Interviewer: The target is the ChsH2 rubredoxin-like zinc ribbon domain-containing protein from a Thorarchaeota archaeon.

Target sequence: MSNIRIKASKCQECDKVIVPPRDLCPYCRHKSTGTNLIELRNEGEVLSFTELHKPPEGFNSPLKMALVKLEYDAVVLCLGAEDFNSQVEIGSLVNLTYDSEGRVRFSLE

Starting nanobody, numbered sequentially: QVKLEESGGGLVQAGGSLRLSCAASERIDSALLMAWFRQAPGAEREFVAVIIPIFDATYYADSVKGRFTISRDNAKVTVYLQMNNLKREDTAVYFCAVGLPGYGFVDPEDYDYWGQGTQVTVSS

Co-folded model of the target and the binder:
């Protein structure tokens, strides 16, 4: 288990957990209810996965992408770790890290 | 450079409907995020809806969920926002945005290309 924690916030109105953390919930923002800062375990489950062999400009090919579910059903769109060569499927357990640009990356546990 | 142009805004009575369109100057890669944001005077841009086409996933702000629908055309050059049962609090300039994948998808900082906006005004 790594010591990395994923920073998030929990909406005081709808209880949704938001990554990255925000002072106002982007889902129920009009109610002006604030959020509480929390930290999540960096472990998640892959909801969807794909590889792009012709990715947008600025990304190395192939670009691996996933939607990952974390604690409290928080969902993060993340890229594969830069040295990630393993096959991933829906339901795979992954660990999340931050890269040098602040993006969230996943790798198999 | 991708250019985005919004259209379909205007004046509408509460309870009415509008359909916003966002035309892109070129095909938008399915790996890219496509979203609508809105901004009332004196406020920051707030999230309305996003489509993540490669995963066929959509997310909505709670204030619009069940009333608004984001979609795109098959040619991948137009993003739509169907707005039903409009309320006075929906009055804002609506912005179309396209972003690179990489982290979140509900914040303005997640998006790289923006349109100039289209005004939606809901009268009582």
């Amino acid at each position: 288990m790594s010591n990395i924690r994923i920073k998030a916030s929990k909406c005081q109105e709808c209880d949704k957990v938001i990554v990255p953390p925000r002072d106002l919930c982007p889902y129920c923002r009009h109610k002006s209810t604030g959020t509480n800062l929390i930290e999540l375990r960096n472990e998640g489950e892959v909801l969807s996965f794909t590889e792009l062999h012709k990715p947008p400009e600025g990304f190395n090919s192939p670009l691996k992408m996933a939607l990952v579910k974390l604690e409290y059903d928080a969902v993060v769109l993340c890229l594969g770790a830069e040295d990630f060569n393993s096959q991933v499927e829906i339901g795979s357990l992954v660990n999340l890290t931050y890269d040098s640009e602040g993006r969230v990356r996943f790798s198999l546990e | 450079q991708v250019k985005l142009e919004e259209s379909g805004g205007g004046l509408v009575q509460a309870g009415g409907s509008l359909r916003l369109s966002c035309a892109a100057s070129e095909r938008i890669d399915s790996a890219l995020l496509m979203a609508w944001f809105r901004q009332a005077p004196g406020a920051e841009r707030e999230f309305v809806a996003v489509i993540i086409p490669i995963f066929d996933a959509t997310y909505y702000a709670d204030s619009v969920k069940g009333r608004f629908t984001i979609s795109r055309d098959n040619a991948k050059v137009t993003v739509y926002l169907q707005m039903n049962n409009l309320k006075r609090e929906d009055t804002a300039v609506y912005f179309c945005a396209v972003g690179l994948p990489g982290y979140g998808f509900v914040d303005p900082e997640d998006y790289d290309y923006w349109g100039q906006g289209t005004q939606v005004t809901v009268s009582s």

Designer: The structures and binding changes discussed here are all computed predictions, not measurements.

Interviewer: The first design makes Gly102Lys and Gly104Lys in the nanobody's CDR3. Gly102 brushes the target around Leu79 and Arg103, and Gly104 grazes Val19 and Pro20. What happens?

Designer: The pair is predicted to be harmful, and no reliable pose emerges. Long, positive side chains may sit badly near the target's arginines.

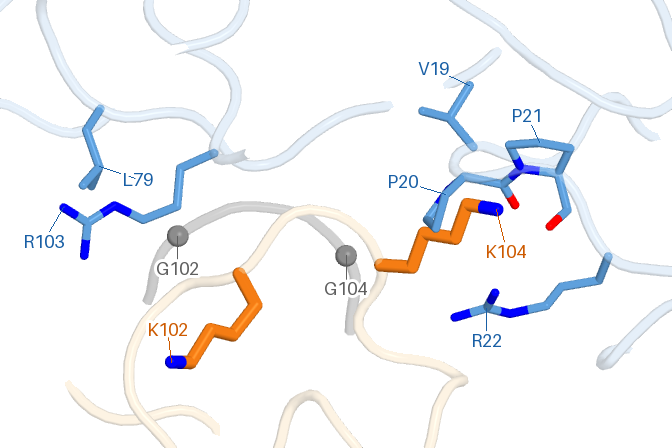
Gly102Lys and Gly104Lys, overlaid on the earlier pose near target Pro20, Arg22 and Arg103, with old side chains gray, new ones orange and target residues blue. In every panel, a dashed line is a polar contact in that particular model; the description keeps to bonds found in a majority of the models.

Interviewer: What about Leu32Tyr in CDR1, with Pro101Phe? Leu32 skims the target's Pro56, while Pro101 rests on its Phe59 and Met65.

Designer: This is expected to be a weaker binder. Its placement is uncertain, so contacts cannot say why.

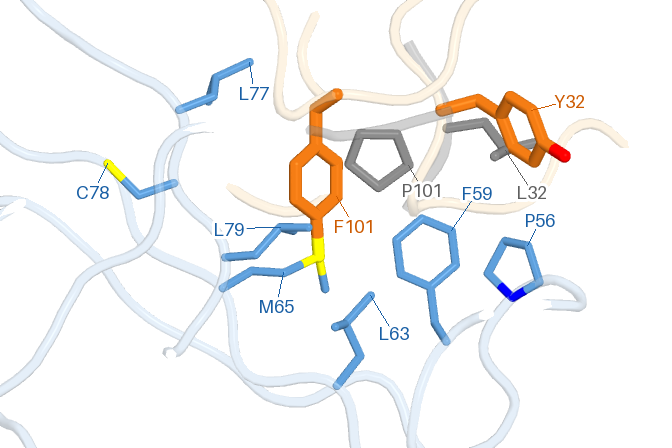
Leu32Tyr and Pro101Phe near target Pro56, Phe59 and Met65.

Interviewer: Leu33 lies against the target's Leu77, and Ile52 in CDR2 just reaches Leu67. How do Leu33Phe and Ile52Met fare?

Designer: Together they are predicted to be damaging. The model finds no convincing arrangement; the longer side chains might crowd the interface.

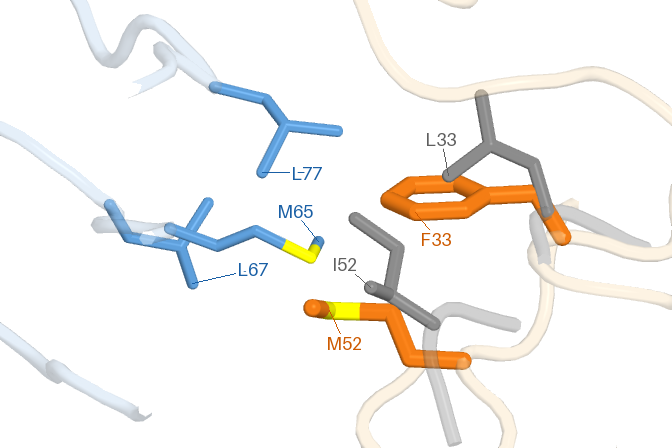
Leu33Phe and Ile52Met, overlaid on the earlier pose beside target Leu67 and Leu77.

Interviewer: And Phe55Met with Pro101Ala? Phe55 covers the target's strands at Ser48 to Thr50, Met65 to Leu67, and Leu77, and Pro101 meets Phe59 and Met65.

Designer: The combination is predicted to be neutral, though without a trustworthy pose. It is not kept.

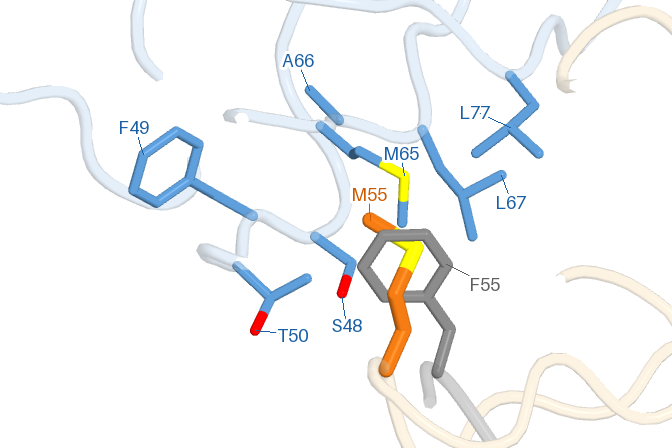
Phe55Met among target Ser48, Thr50, Met65 and Leu77.

Interviewer: Phe105 in CDR3 only grazes the target's Val75 and Leu77. What does Phe105Gly do?

Designer: It is predicted to be deleterious, and the pose becomes doubtful. Glycine may loosen the loop and leave a hydrophobic patch uncovered.

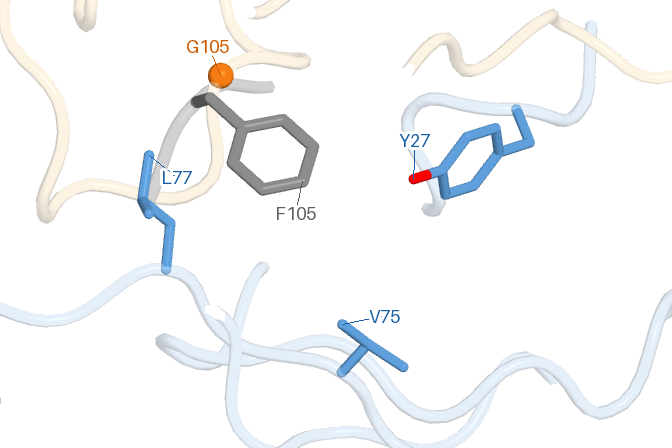
Phe105Gly near target Val75 and Leu77.

Interviewer: How about Leu33Val and Gly102Tyr? Leu33 leans on the target's Leu77, which Gly102 brushes.

Designer: They are predicted to be tolerated, with no gain. Tyr102 reaches the target's Phe59, Leu79 and Arg103, but Val33 has no consistent partner and Pro101 leaves Met65. These effects may cancel, and the starting sequence remains the best design so far.

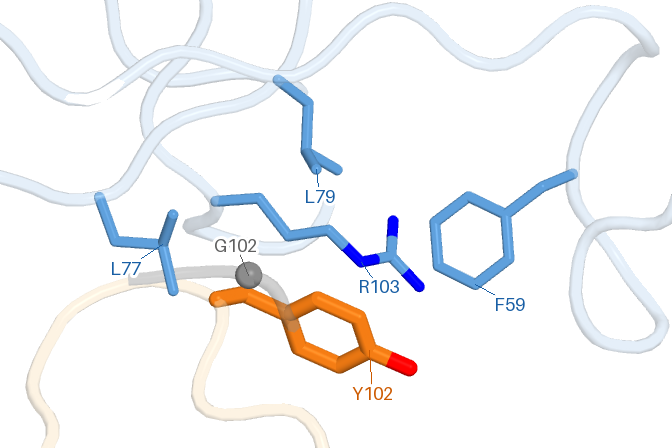
Gly102Tyr beside target Phe59, Leu79 and Arg103.

Interviewer: Ile54 in CDR2 sits on the target's Thr50 and Leu52. What comes of Ile54Pro?

Designer: A weaker binder is expected, with no dependable pose. Proline lacks a backbone NH and restricts the chain, which could distort CDR2.

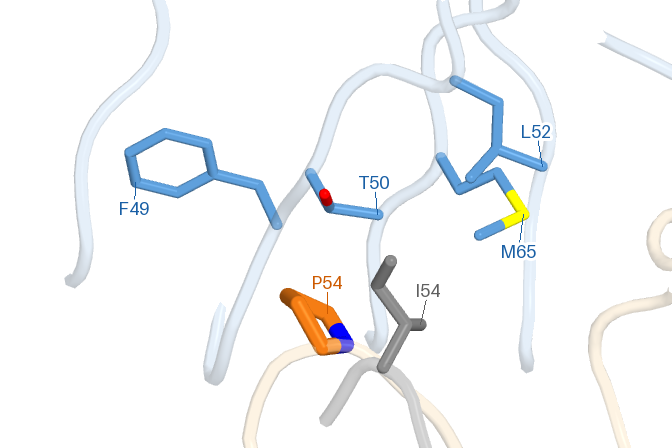
Ile54Pro beside target Thr50 and Leu52.

Interviewer: What about Phe105Ile, replacing the ring that skims the target's Val75 and Leu77?

Designer: That is predicted to be helpful, and it becomes the best design so far. Ile105 itself only brushes Leu77. Elsewhere, the binder's Ile52 takes over from Leu33 against Leu77, its Tyr103 trades Pro20 for Arg103, and Asp110 forms a salt bridge with the target's Arg22. A compact hydrophobic residue may let CDR3 settle better.

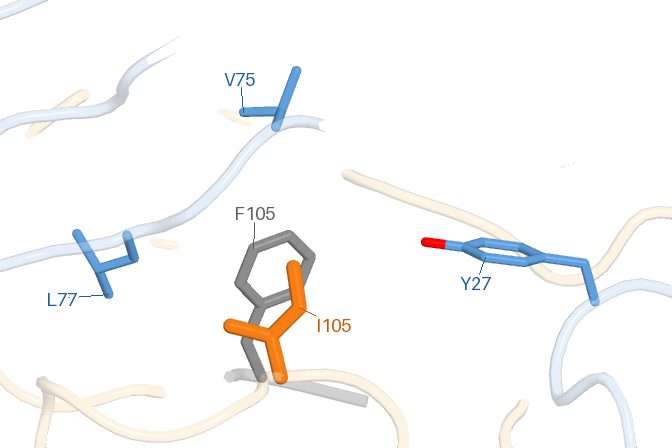
Phe105Ile near target Val75 and Leu77.

Interviewer: With Ile105 in place, Pro101 contacts the target's Phe59, Met65 and Leu79, and its backbone hydrogen-bonds to Arg103. How does Pro101Tyr do?

Designer: It is predicted to be harmful. The pose shifts, with Tyr101 against the target's Pro56 and Phe59. New framework contacts apparently fail to offset the lost hydrogen bond and CDR1 packing.

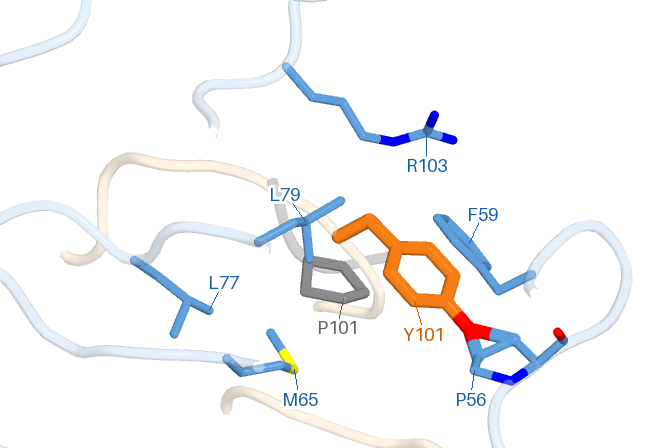
Pro101Tyr near target Pro56, Phe59 and Met65.

Interviewer: And Pro101Tyr with Gly102His? Pro101 has those same partners, and Gly102 makes a backbone hydrogen bond with the target's Val104.

Designer: This is expected to be a much stronger binder, and both substitutions are carried forward. The pose shifts here too, but Tyr101 now lies among the target's Met65, Leu77, Leu79 and Arg103, hydrogen-bonding to the Leu77 backbone. His102 hardly meets the target. Since tyrosine alone is predicted to hurt, histidine probably shapes the loop so the ring reaches this site.

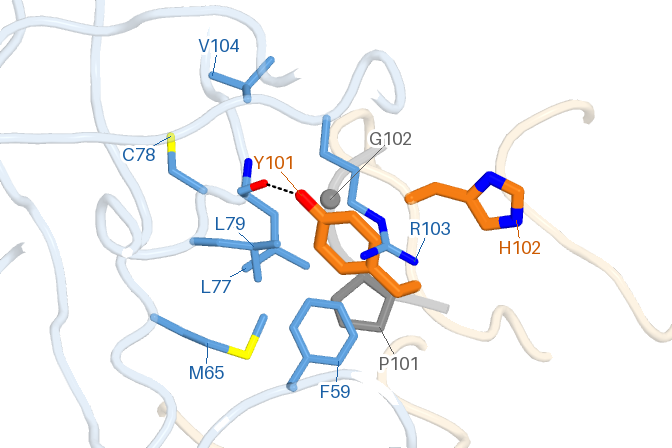
Pro101Tyr and Gly102His by target Met65, Leu77, Leu79 and Arg103.

Interviewer: What about Tyr101Asp and Asp107Glu? Tyr101 occupies that site, and Asp107 forms a salt bridge with the target's Arg22.

Designer: The pair is predicted to be severely damaging, and the complex has no well-defined pose. A short carboxylate is plausibly a poor match for a largely hydrophobic site, although Glu107 could contribute.

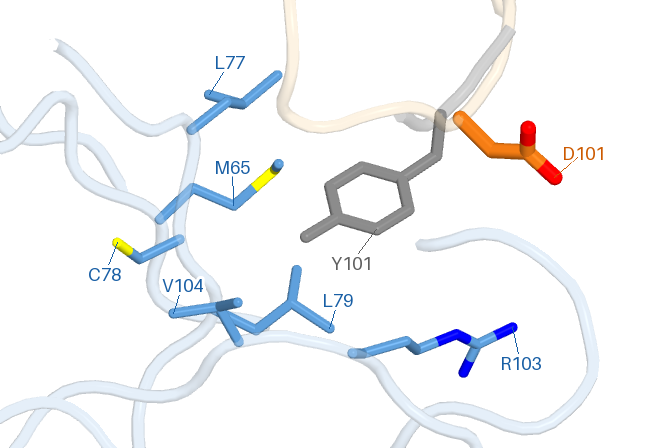
Tyr101Asp, overlaid on the earlier pose near target Met65, Leu77 and Leu79.

Interviewer: The binder's Tyr103 contacts the target's Val19, Pro20, Val76 and Val104 and pairs backbones with Leu77, while Glu109 bridges to Arg22. How do Tyr103Phe and Glu109Asp fare?

Designer: They are predicted to be highly deleterious. Phe103 touches just the target's Arg103, the shorter Asp109 scarcely reaches Arg22, and Tyr101 loses its hold on Leu77. Either substitution could be unseating CDR3.

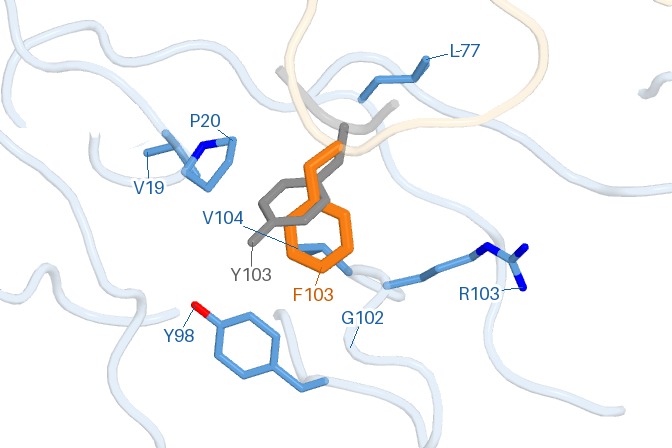
Tyr103Phe near target Val19, Pro20, Leu77 and Arg103.

Interviewer: And Ile54Val with Tyr101Pro? Ile54 touches the target's Thr50, Leu52 and Met65, and Tyr101 is bonded to the Leu77 backbone.

Designer: A far weaker binder is expected. Val54 loses Met65, Pro101 returns to Phe59 and Met65, and several contacts revert to the starting pattern. Removing the tyrosine probably undoes the shifted pose, though valine's share is unknown.

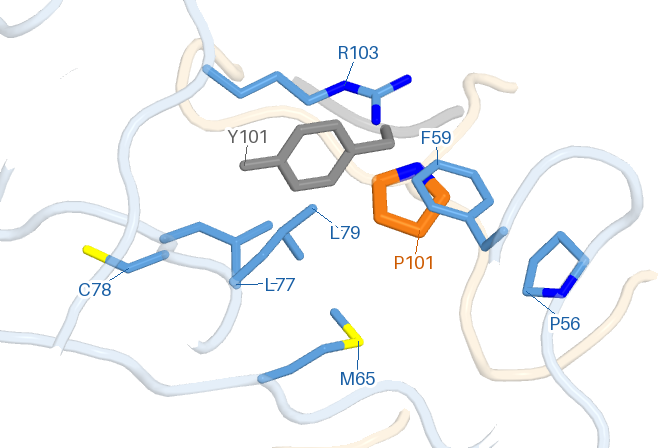
Tyr101Pro near target Phe59, Met65 and Leu77.

Interviewer: What of Phe55Met with Tyr59His, both in CDR2? Phe55 spans the target's strands around Thr50 and Met65, and Tyr59 rests on Leu67.

Designer: This is predicted to be advantageous, making it the best design so far. Met55 keeps much of the packing, and its backbone hydrogen-bonds to the target's Ser48, as Ile54's now does to Thr50. His59 and Ile105 both meet the target's Val75. Smaller side chains may let CDR2 sit closer, but neither substitution can be credited alone.

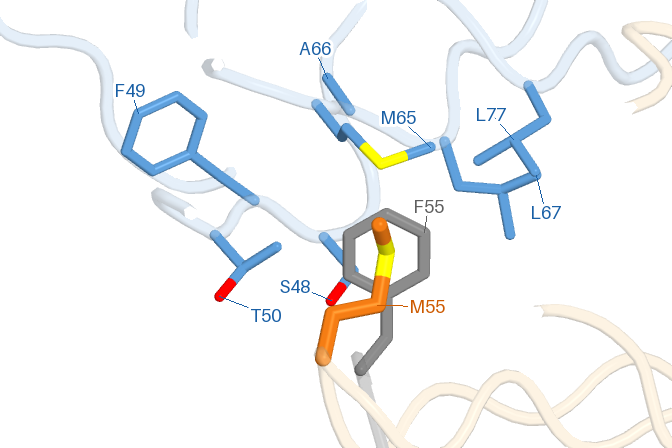
Phe55Met among target Ser48, Thr50, Met65 and Leu77.

Interviewer: How do Met55Phe and Asp107His compare? Met55 has that bond to the target's Ser48, and Asp107 pairs with Arg22.

Designer: They are predicted to be harmful. Phe55 regains the target's Phe49 and Leu67, but the hydrogen bonds to Ser48 and Thr50 disappear, along with the Val75 contacts. His107 touches Arg22 and Pro26 and bonds to the Leu24 backbone, without a salt bridge. The lost polar contacts may outweigh the added ones.

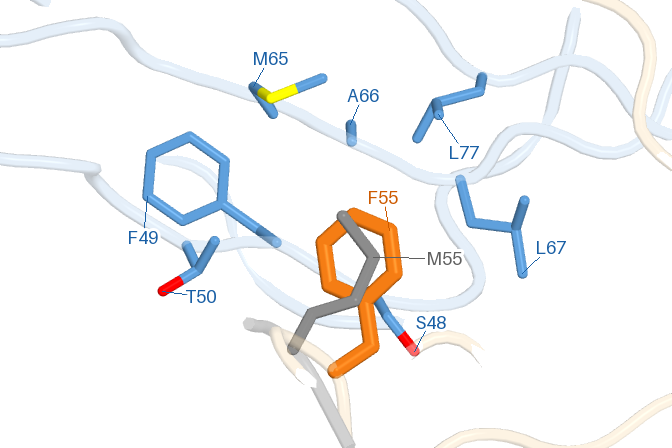
Met55Phe among target Ser48, Phe49, Thr50 and Leu67.

Interviewer: And Ile52Val with Asp107Ser? Ile52 lies on the target's Leu67, and Asp107 bridges to Arg22.

Designer: These are predicted to be harmless but no better, so they are not kept. Val52 moves to Leu77, Ser107 still touches Arg22, and Met55 loses its bond to Ser48. The binder's Glu109 and Asp110 may supply enough charge for Arg22.

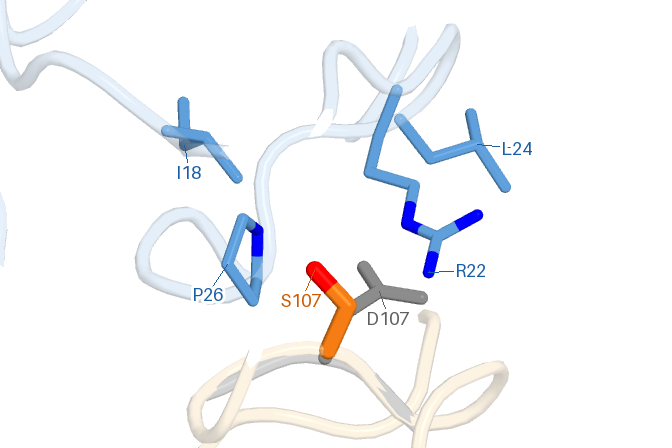
Asp107Ser beside target Arg22, Leu24 and Pro26.

Interviewer: Tyr101 sits against the target's Met65, Leu77, Leu79 and Arg103, with a hydrogen bond to the Leu77 backbone. What does Tyr101Phe do?

Designer: It is predicted to be deleterious. Phe101 keeps Met65 and Leu79 and picks up Phe59, but loses Leu77 and Arg103. Only the hydroxyl is removed, so its hydrogen bond probably holds the ring in place.

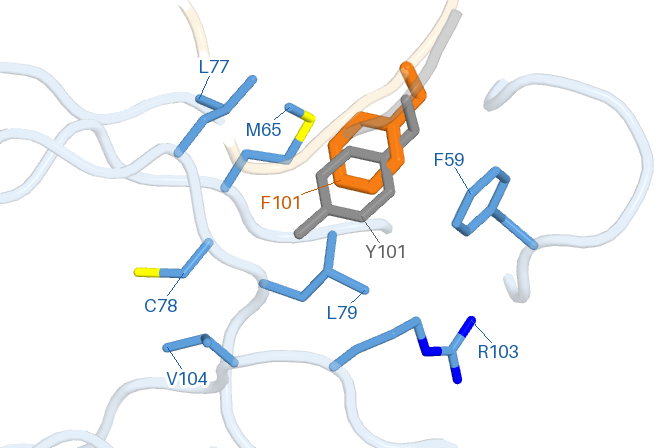
Tyr101Phe near target Phe59, Met65, Leu77 and Leu79.

Interviewer: Which design is best overall?

Designer: The one carrying Phe55Met, Tyr59His, Pro101Tyr, Gly102His and Phe105Ile. It is expected to be a much stronger binder than the start, and its modelled interface is confident.

Final sequence: QVKLEESGGGLVQAGGSLRLSCAASERIDSALLMAWFRQAPGAEREFVAVIIPIMDATHYADSVKGRFTISRDNAKVTVYLQMNNLKREDTAVYFCAVGLYHYGIVDPEDYDYWGQGTQVTVSS

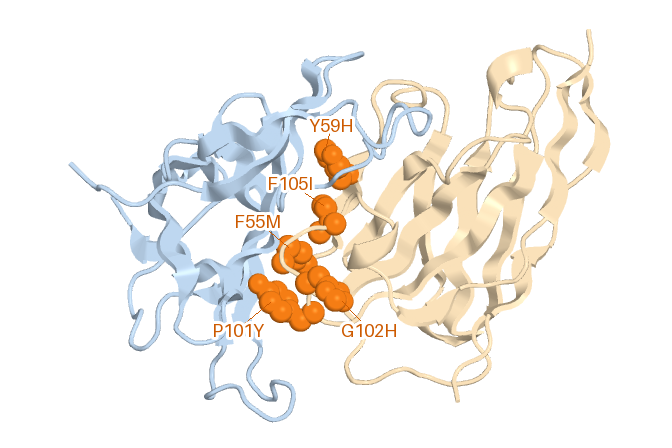
The whole final complex, with the target pale blue, the binder pale orange and side chains that differ from the start as orange spheres.

Interviewer: What does this target want from a binder?

Designer: The predictions favor covering its hydrophobic strands while hydrogen-bonding to the backbone at Leu77. In CDR3, that means tyrosine at 101 supported by histidine at 102, tyrosine retained at 103, and isoleucine at 105. In CDR2, they favor Ile54 and the pairing of Met55 with His59, with backbone bonds to the target's Thr50 and Ser48.

Acidic residues at binder positions 107, 109 and 110 complement the target's Arg22, although Asp107 looks replaceable in some settings. In the framework, Phe47 rests on the target's Pro26 and Tyr27, while Glu46 and Asp62 pair with its Arg29 and Lys16, though none of these is varied.

The predictions argue against proline at 54, glycine at 105, and tyrosine at 101 beside glycine at 102. They also disfavor removing the hydroxyl of Tyr101 and, judging only from paired substitutions, placing charges at 101, 102 or 104.